# Designing a minibinder against a DnaJ-like membrane chaperone

The target is a DnaJ-like membrane chaperone protein from Gammaproteobacteria, and the sequence used here may represent a single domain. Its binding site is mostly helical and rich in lysine and arginine.

Target sequence: MHSLAAVISSKTGGGNWQQAQRGPTLEDACNVLGVKPTDDATTIKRAYRKLMSEHHPDKLVAKGLPPEMMEMAKQKAQEIQQAYELIKQQKGFK

The starting minibinder, 70 residues long: QPPKIRAKIKPKAKIIEFEGKKFRRTGMPDPDEYEENKIYTVYVSFDEKGNLLEVYDEEGIPIAFYRPIQ

In silico complex, binder last:
Amino acid sequence: MHSLAAVISSKTGGGNWQQAQRGPTLEDACNVLGVKPTDDATTIKRAYRKLMSEHHPDKLVAKGLPPEMMEMAKQKAQEIQQAYELIKQQKGFK
Amino acid sequence: QPPKIRAKIKPKAKIIEFEGKKFRRTGMPDPDEYEENKIYTVYVSFDEKGNLLEVYDEEGIPIAFYRPIQ
């Protein structure tokens, strides 16, 4: 009952261990988008679109960013998209 | 920075007309919260080079990008 896992959780504060032990959670994905798990679909979709626009290649090409920054933005956009897809799956909206 | 101009469009349309010119949708993910045949009030602005038409909702959230066509 009082296992080593419970002691480790209390020692470390819990959060980082949960993330290290498994893939992203709904909470992790919501943090990526800057939303709360309790936010409605409209709010979450709007946050997603804002972040995707800020990192979208068409927008960034228009601003003339160097290729290194374009690659960083592409990686960020992939992270944002993956978070959004997880939220859609977990909350069941399209 | 060109100012945002109020316009009425169908945000899911692949092709829109603005100021007598036609534009093809590009870039942004499909805005699936919008109805395909419904007209919405939006704000539009050209990018710094004048080649990308950016479409925003009334709260300034991006909806779509469009590029000119002949």

Every structure and binding effect described here is inferred by computation, not observed in an experiment.

In the starting model, acidic residues in the binder's loops pair with target Lys45, Arg46 and Arg49, while its strands meet target Ser53, His56, Asp58 and Lys59. Each candidate makes one substitution in the current lead, meaning the best design so far.

## 1. Ile61 to Gln

Next to the starting design, the Ile61 to Gln candidate is predicted to bind worse. Binder Ile61 sits in a loop and rests against target Arg46. With glutamine there is no reliable model of the complex, so I can only suspect that a polar amide replaces that nonpolar surface poorly. Isoleucine stays.

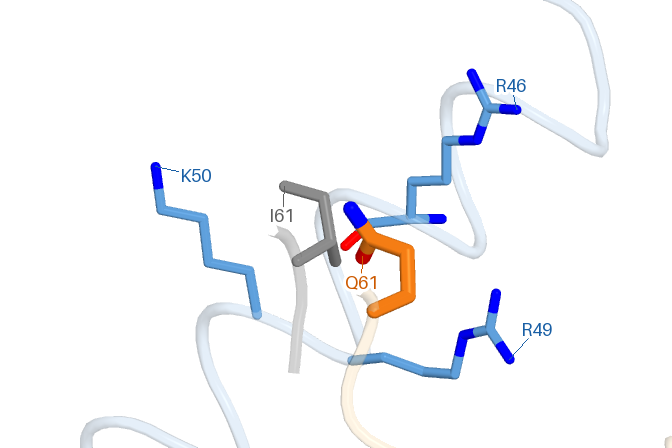
Ile61 to Gln, with the old side chain gray, the new one orange, and target Arg46, Arg49 and Lys50 blue. Only one of the repeated predictions is pictured each time, with dashes for its possible hydrogen bonds; some don't hold up in repeat predictions, and the text doesn't count them.

## 2. Asp57 to Trp

Predicted binding drops when Asp57 becomes Trp. This binder loop aspartate forms a salt bridge with target Arg46, and the candidate cannot be placed with confidence. Tryptophan removes the charge and adds bulk, either of which could be responsible. The lead is unchanged.

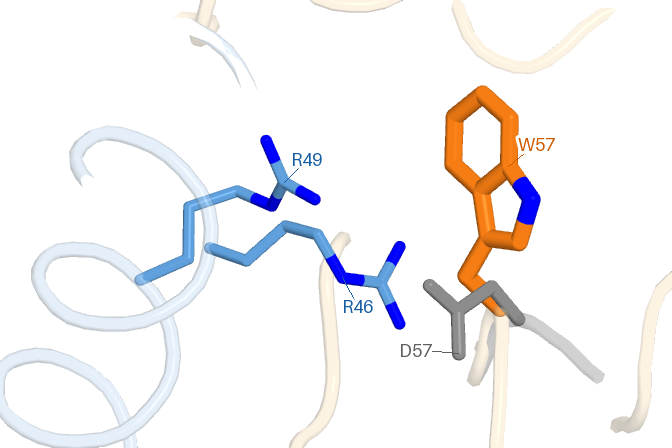
Asp57 to Trp, with the candidate laid onto the earlier pose beside target Arg46 and Arg49.

## 3. Ile61 to Lys

Where Ile61 is changed to Lys, computed affinity slips. No dependable pose emerges to show what replaces the packing on target Arg46. A positive side chain is plausibly unwelcome beside that arginine, and the starting design remains the lead.

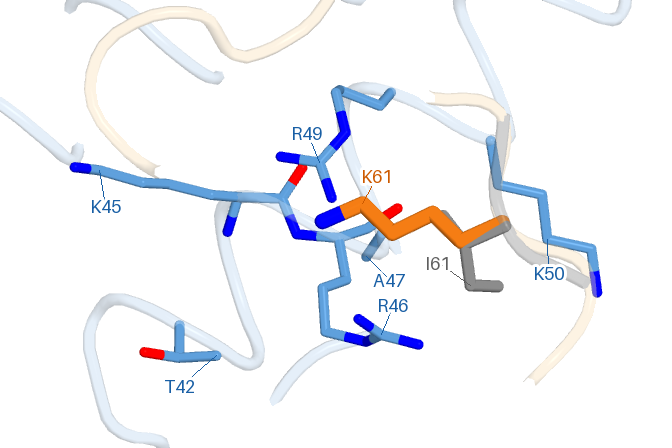
Ile61 to Lys, superposed on the earlier pose, with target residues including Lys45, Arg46, Arg49 and Lys50.

## 4. Gly50 to Thr

Compared with the current lead, the Gly50 to Thr candidate is predicted to bind better. The loop glycine makes no lasting contact, whereas threonine lies against target Lys59.

The surroundings adjust too. Binder Thr26 trades its hydrogen bond to target Asp58 for a backbone one to His56, and binder Leu52 settles against that histidine. Binder Gly27 loses its backbone bond to His56, and binder Glu54 stops packing on Lys59. The gain may reflect both the new contact and this rearrangement. Thr50 is carried forward.

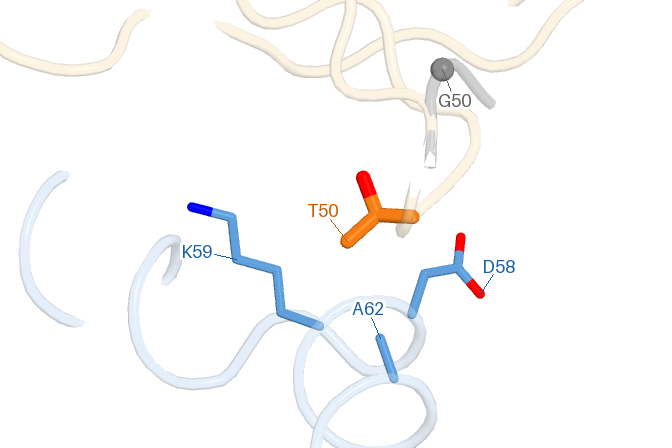
Gly50 to Thr, with the old binder laid onto the new pose near target Asp58, Lys59 and Ala62.

## 5. Pro29 to Ile

Modelled binding falls with Pro29 to Ile. The loop proline contacts target Tyr48 and Met52; isoleucine keeps Met52 but leaves Tyr48 for Arg49 and Ser53. Binder Met28 comes away from Met52 and Ser53, and binder Thr26 reverts to its earlier hydrogen bond. Proline's ring may hold the loop in a useful shape, and it is retained.

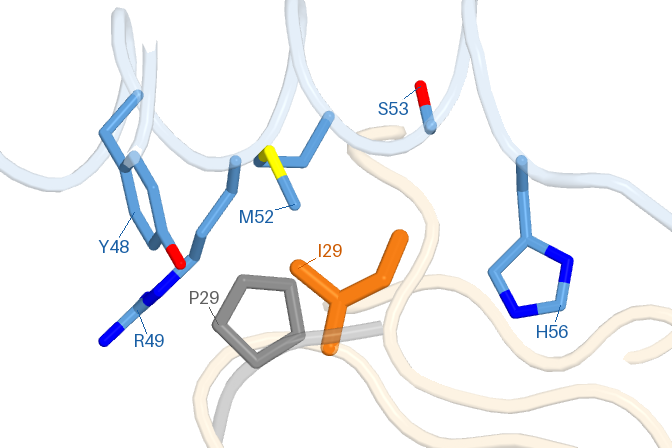
Pro29 to Ile, with target Tyr48, Arg49, Met52, Ser53 and His56.

## 6. Glu33 to Trp

With Glu33 changed to Trp, expected affinity declines. The binder's loop glutamate leans on target Lys45 and forms a salt bridge with Arg49. A neutral indole cannot make that ion pair, which may explain the loss, though the candidate gives no trustworthy structure to inspect. Glu33 stays.

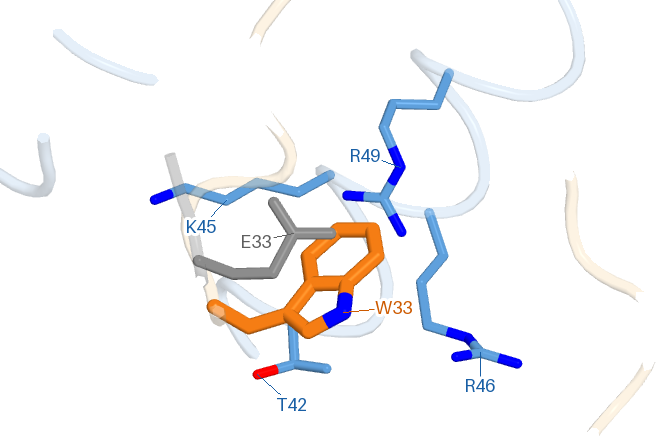
Glu33 to Trp, overlaid on the earlier pose with target Thr42, Lys45, Arg46 and Arg49.

## 7. Phe65 to Tyr

Against the current lead, the Phe65 to Tyr candidate is computed to bind worse. Phe65, on the binder's sixth strand, nestles against target Ser53, His56 and Lys59. Tyrosine adds only a hydroxyl, yet the binder's placement becomes uncertain. Perhaps that group lacks room or a hydrogen-bond partner. Phenylalanine is kept.

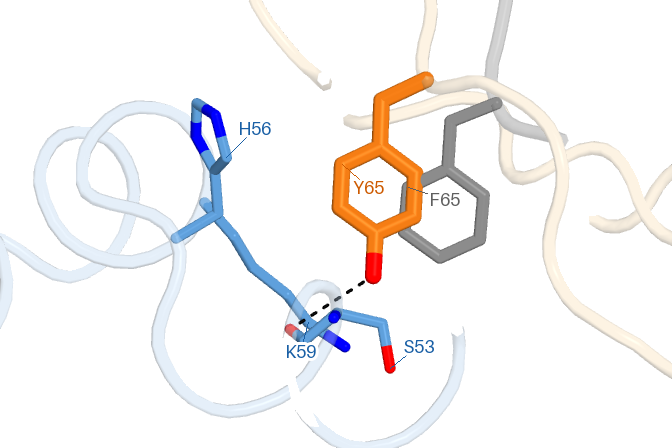
Phe65 to Tyr, with target Ser53, His56 and Lys59.

## 8. Lys49 to Phe

Predicted binding stays level when binder Lys49 becomes Phe. Either side chain only grazes target Ala62, so this loop position probably contributes little. A salt bridge appears between binder Asp32 and target Lys45 without evident benefit, and the substitution is not adopted.

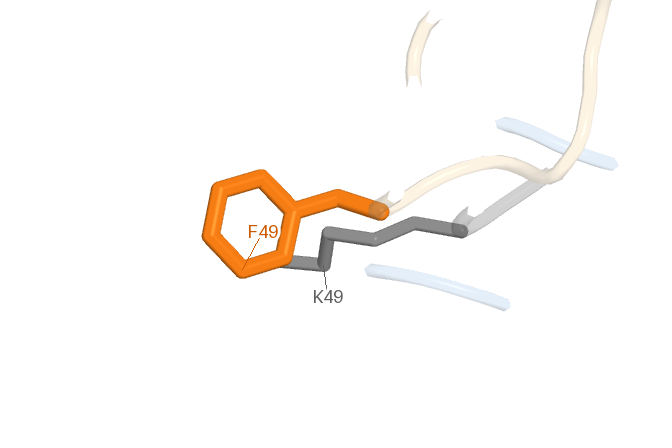
Binder Lys49 to Phe, with no target residue near enough to draw.

## 9. Ile61 to Tyr

Where Ile61 becomes Tyr, modelled affinity climbs. Both residues pack against target Arg46, so the contacts alone do not explain the gain. An aromatic ring can lie flat on a guanidinium group in a cation–π interaction, an option that isoleucine, glutamine and lysine all lack. Tyr61 joins Thr50 in the lead.

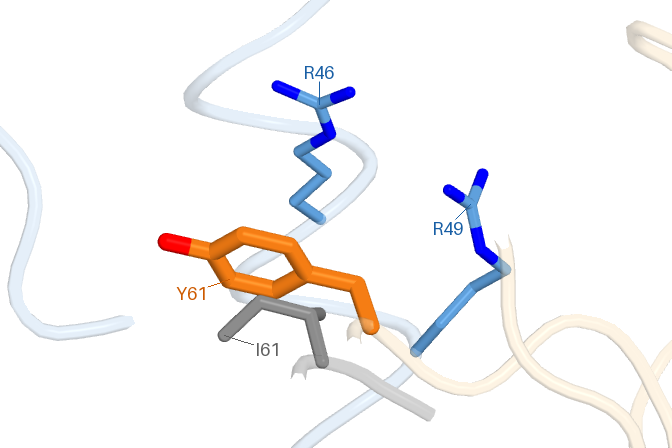
Ile61 to Tyr, with target Arg46 and Arg49.

## 10. Gly27 to Phe

Next to the current lead, the Gly27 to Phe candidate is predicted to bind far better. Glycine, on the binder's third strand, only brushes target His56 and Pro57. Phenylalanine spreads across target Met52, Ser53 and His56, probably burying surface that glycine cannot reach.

Binder Pro29 gains a backbone hydrogen bond to target Tyr48 and contact with Arg49, while binder Asp30 pairs with target Lys45. These gains apparently outweigh the loss of binder Thr26's backbone bond to His56 and binder Met28's packing on Met52 and Ser53. Phe27 is carried forward.

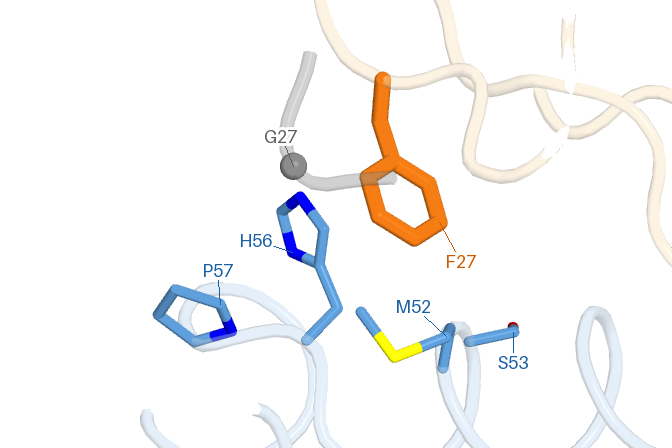
Gly27 to Phe, with target Met52, Ser53, His56 and Pro57.

## 11. Asp57 to Ile

Computed binding drops sharply with Asp57 to Ile. In the current lead, this aspartate bridges target Arg46 and Arg49, while isoleucine finds no stable partner. Binder Pro29, Asp30 and Glu33 also lose interactions with Arg49. New salt bridges, from binder Glu58 to target Arg49 and binder Glu33 to target Lys45, do not seem to compensate, suggesting that the position of the charge matters. Asp57 stays.

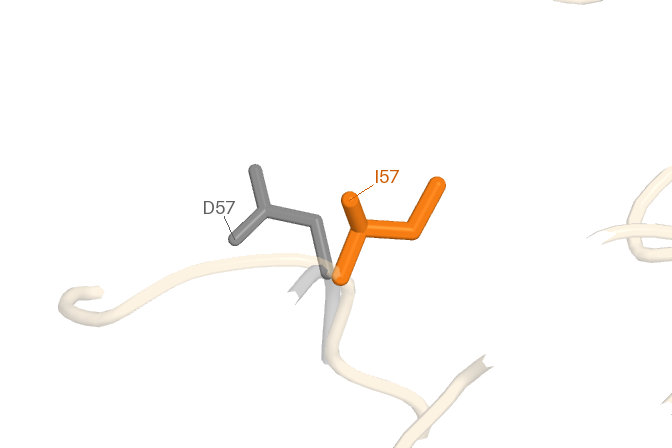
Asp57 to Ile, with the old binder laid onto the new pose and no target residue close enough to draw.

## 12. Glu33 to Asp

When Glu33 is shortened to Asp, predicted affinity is preserved. Aspartate still rests on target Lys45, and its salt bridge goes to that lysine instead of Arg49. Taken with the tryptophan result, this suggests that an acid is useful here and that either partner will do. The lead keeps glutamate.

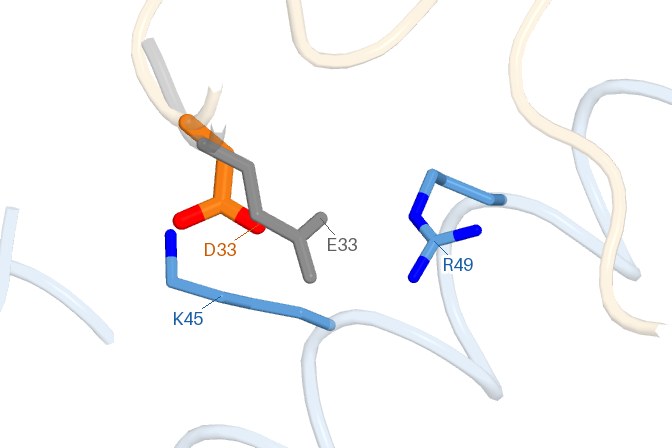
Glu33 to Asp, with target Lys45 and Arg49.

## 13. Phe27 to Lys

Relative to the current lead, the Phe27 to Lys candidate is expected to bind far worse. Lysine gives up the ring's packing on target Met52 and Ser53 and only skims His56. Binder Met28 moves onto Ser53 and His56, but binder Pro29 loses its backbone bond to target Tyr48, and binder Asp30 lets go of target Lys45 and Tyr48. A flexible, charged chain appears to cover this patch poorly, and Phe27 remains.

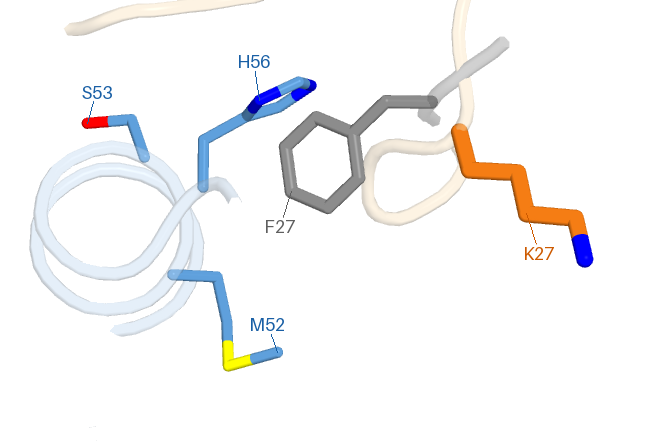
Phe27 to Lys, with target Met52, Ser53 and His56.

## 14. Tyr61 to Glu

Modelled binding weakens with Tyr61 to Glu. Glutamate keeps the contact with target Arg46 and reaches Lys50, but forms a salt bridge with neither. As with glutamine and lysine, I infer that a flexible polar chain offers a poorer packing surface here, even when its charge complements the target's. Tyrosine is retained.

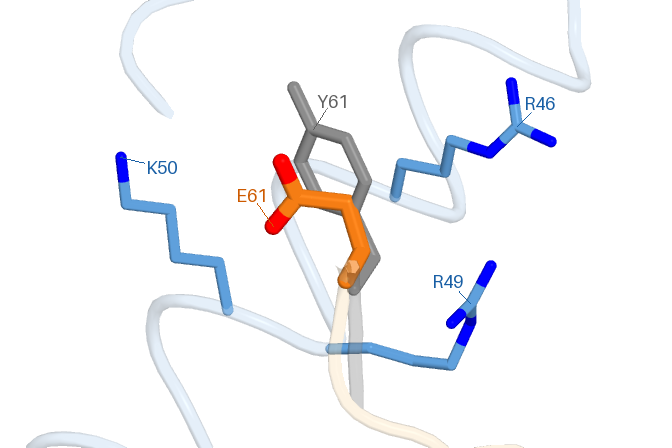
Tyr61 to Glu, with target Arg46, Arg49 and Lys50.

## 15. Asp30 to Ser

Where Asp30 becomes Ser, computed affinity is roughly maintained. The binder's loop aspartate pairs with target Lys45, hydrogen-bonds to Tyr84, and lies against Tyr48, Arg49 and Tyr84. Serine keeps only the Arg49 contact, and binder Pro29 also disengages from Tyr48. The contacts do not explain why these losses cost so little. The lead is unchanged.

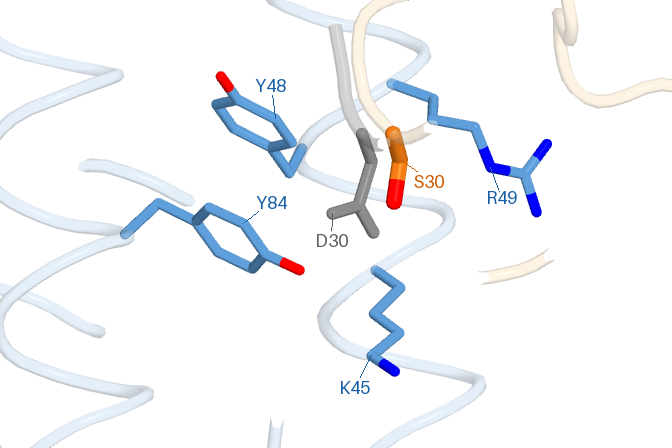
Asp30 to Ser, with target Lys45, Tyr48, Arg49 and Tyr84.

## 16. Phe27 to Tyr

The Phe27 to Tyr candidate is predicted to bind about as well as the current lead. The ring still covers target Met52 and His56, losing Ser53 but adding a hydrogen bond to the Met52 backbone. Binder Pro29 and Pro62 stop packing on target Tyr48 and Arg49, respectively. The aromatic ring seems to be what matters, and the lead keeps phenylalanine.

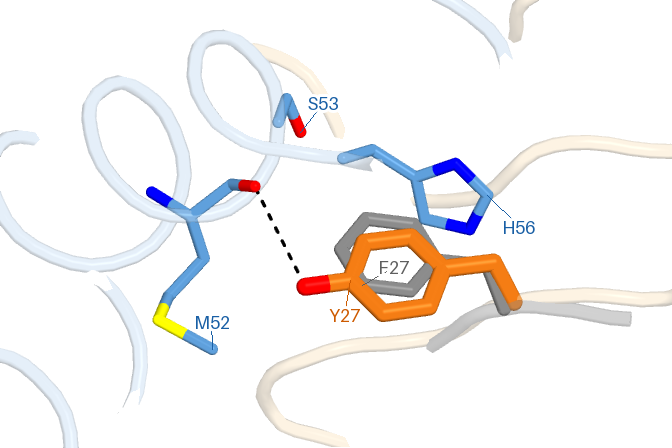
Phe27 to Tyr, with target Met52, Ser53 and His56.

## 17. Asp57 to Asn

Expected binding falls steeply with Asp57 to Asn. Asparagine is almost the same size as aspartate but cannot form its salt bridges with target Arg46 and Arg49, and no convincing pose results. Alongside tryptophan and isoleucine, this points to lost negative charge as the common cause. Aspartate stays.

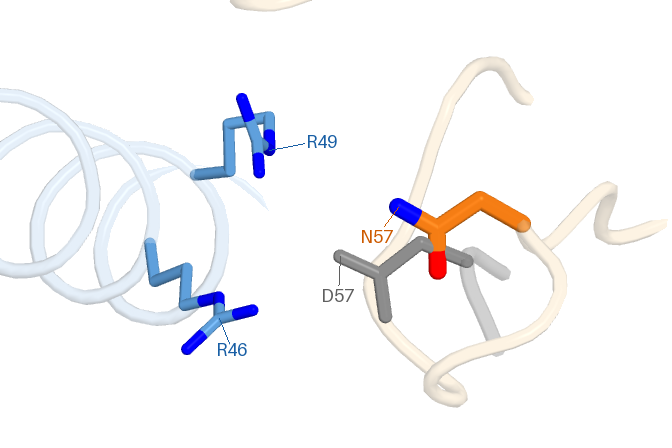
Asp57 to Asn, with target Arg46 and Arg49.

## 18. Tyr34 to Asp

With Tyr34 changed to Asp, predicted affinity suffers a large loss. This binder loop tyrosine has only a glancing contact with target Arg49, and aspartate has no persistent one. Nearby, binder Asp30 loses its salt bridge to target Lys45, and binder Glu33 releases Lys45 and Arg49. The tyrosine may therefore support the loop that presents those acids. It is kept.

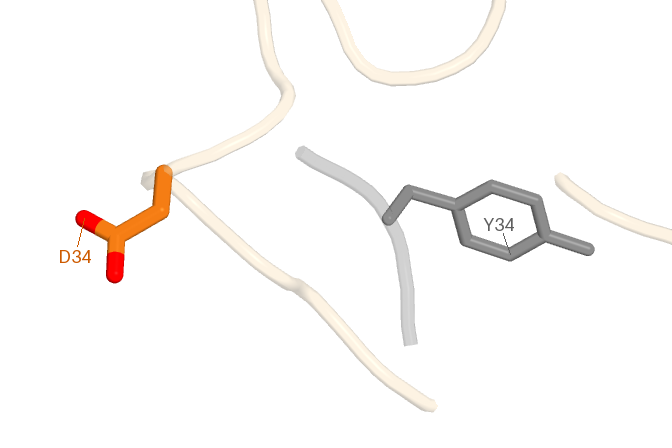
Tyr34 to Asp, with the old binder laid onto the new pose and no target residue within drawing range.

## What the predictions favor

The best design is candidate 10, which combines Gly50 to Thr, Ile61 to Tyr and Gly27 to Phe. Its interface is modelled with confidence, and it is predicted to bind far better than the starting design.

Final sequence: QPPKIRAKIKPKAKIIEFEGKKFRRTFMPDPDEYEENKIYTVYVSFDEKTNLLEVYDEEGYPIAFYRPIQ

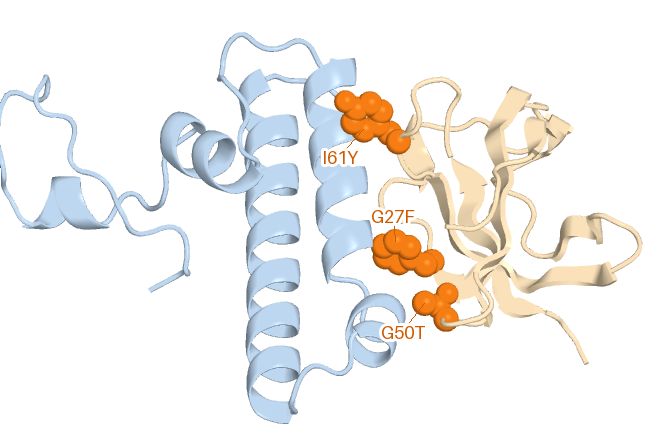
The final complex, with the target pale blue, the binder pale orange, and side chains that differ from the start as orange spheres.

The predictions favor aromatic packing combined with well-placed negative charge. Binder position 27 prefers a ring, phenylalanine or tyrosine, over target Met52 and His56. Position 57 calls for aspartate, paired with target Arg46 and Arg49. Position 61 does best with tyrosine against Arg46, and position 33 accepts either acid near target Lys45 and Arg49.

Around these, the models favor binder Phe65 against target Ser53, His56 and Lys59, binder Thr50 against that same lysine, and binder Pro29 and Tyr34, which may shape their loop. Binder Glu54, Glu59, Pro62 and Arg67 also contact the target, but their importance is untested. Serine at binder position 30 and phenylalanine at 49 are tolerated.

The changes to avoid, on these predictions, are neutralizing Asp57, putting lysine at 27 or tryptophan at 33, placing a flexible polar chain at 61, adding a hydroxyl to Phe65, and replacing Pro29 with isoleucine. Although the site is basic, extra negative charge is no general remedy: new acids at binder positions 34 and 61 both lower predicted binding.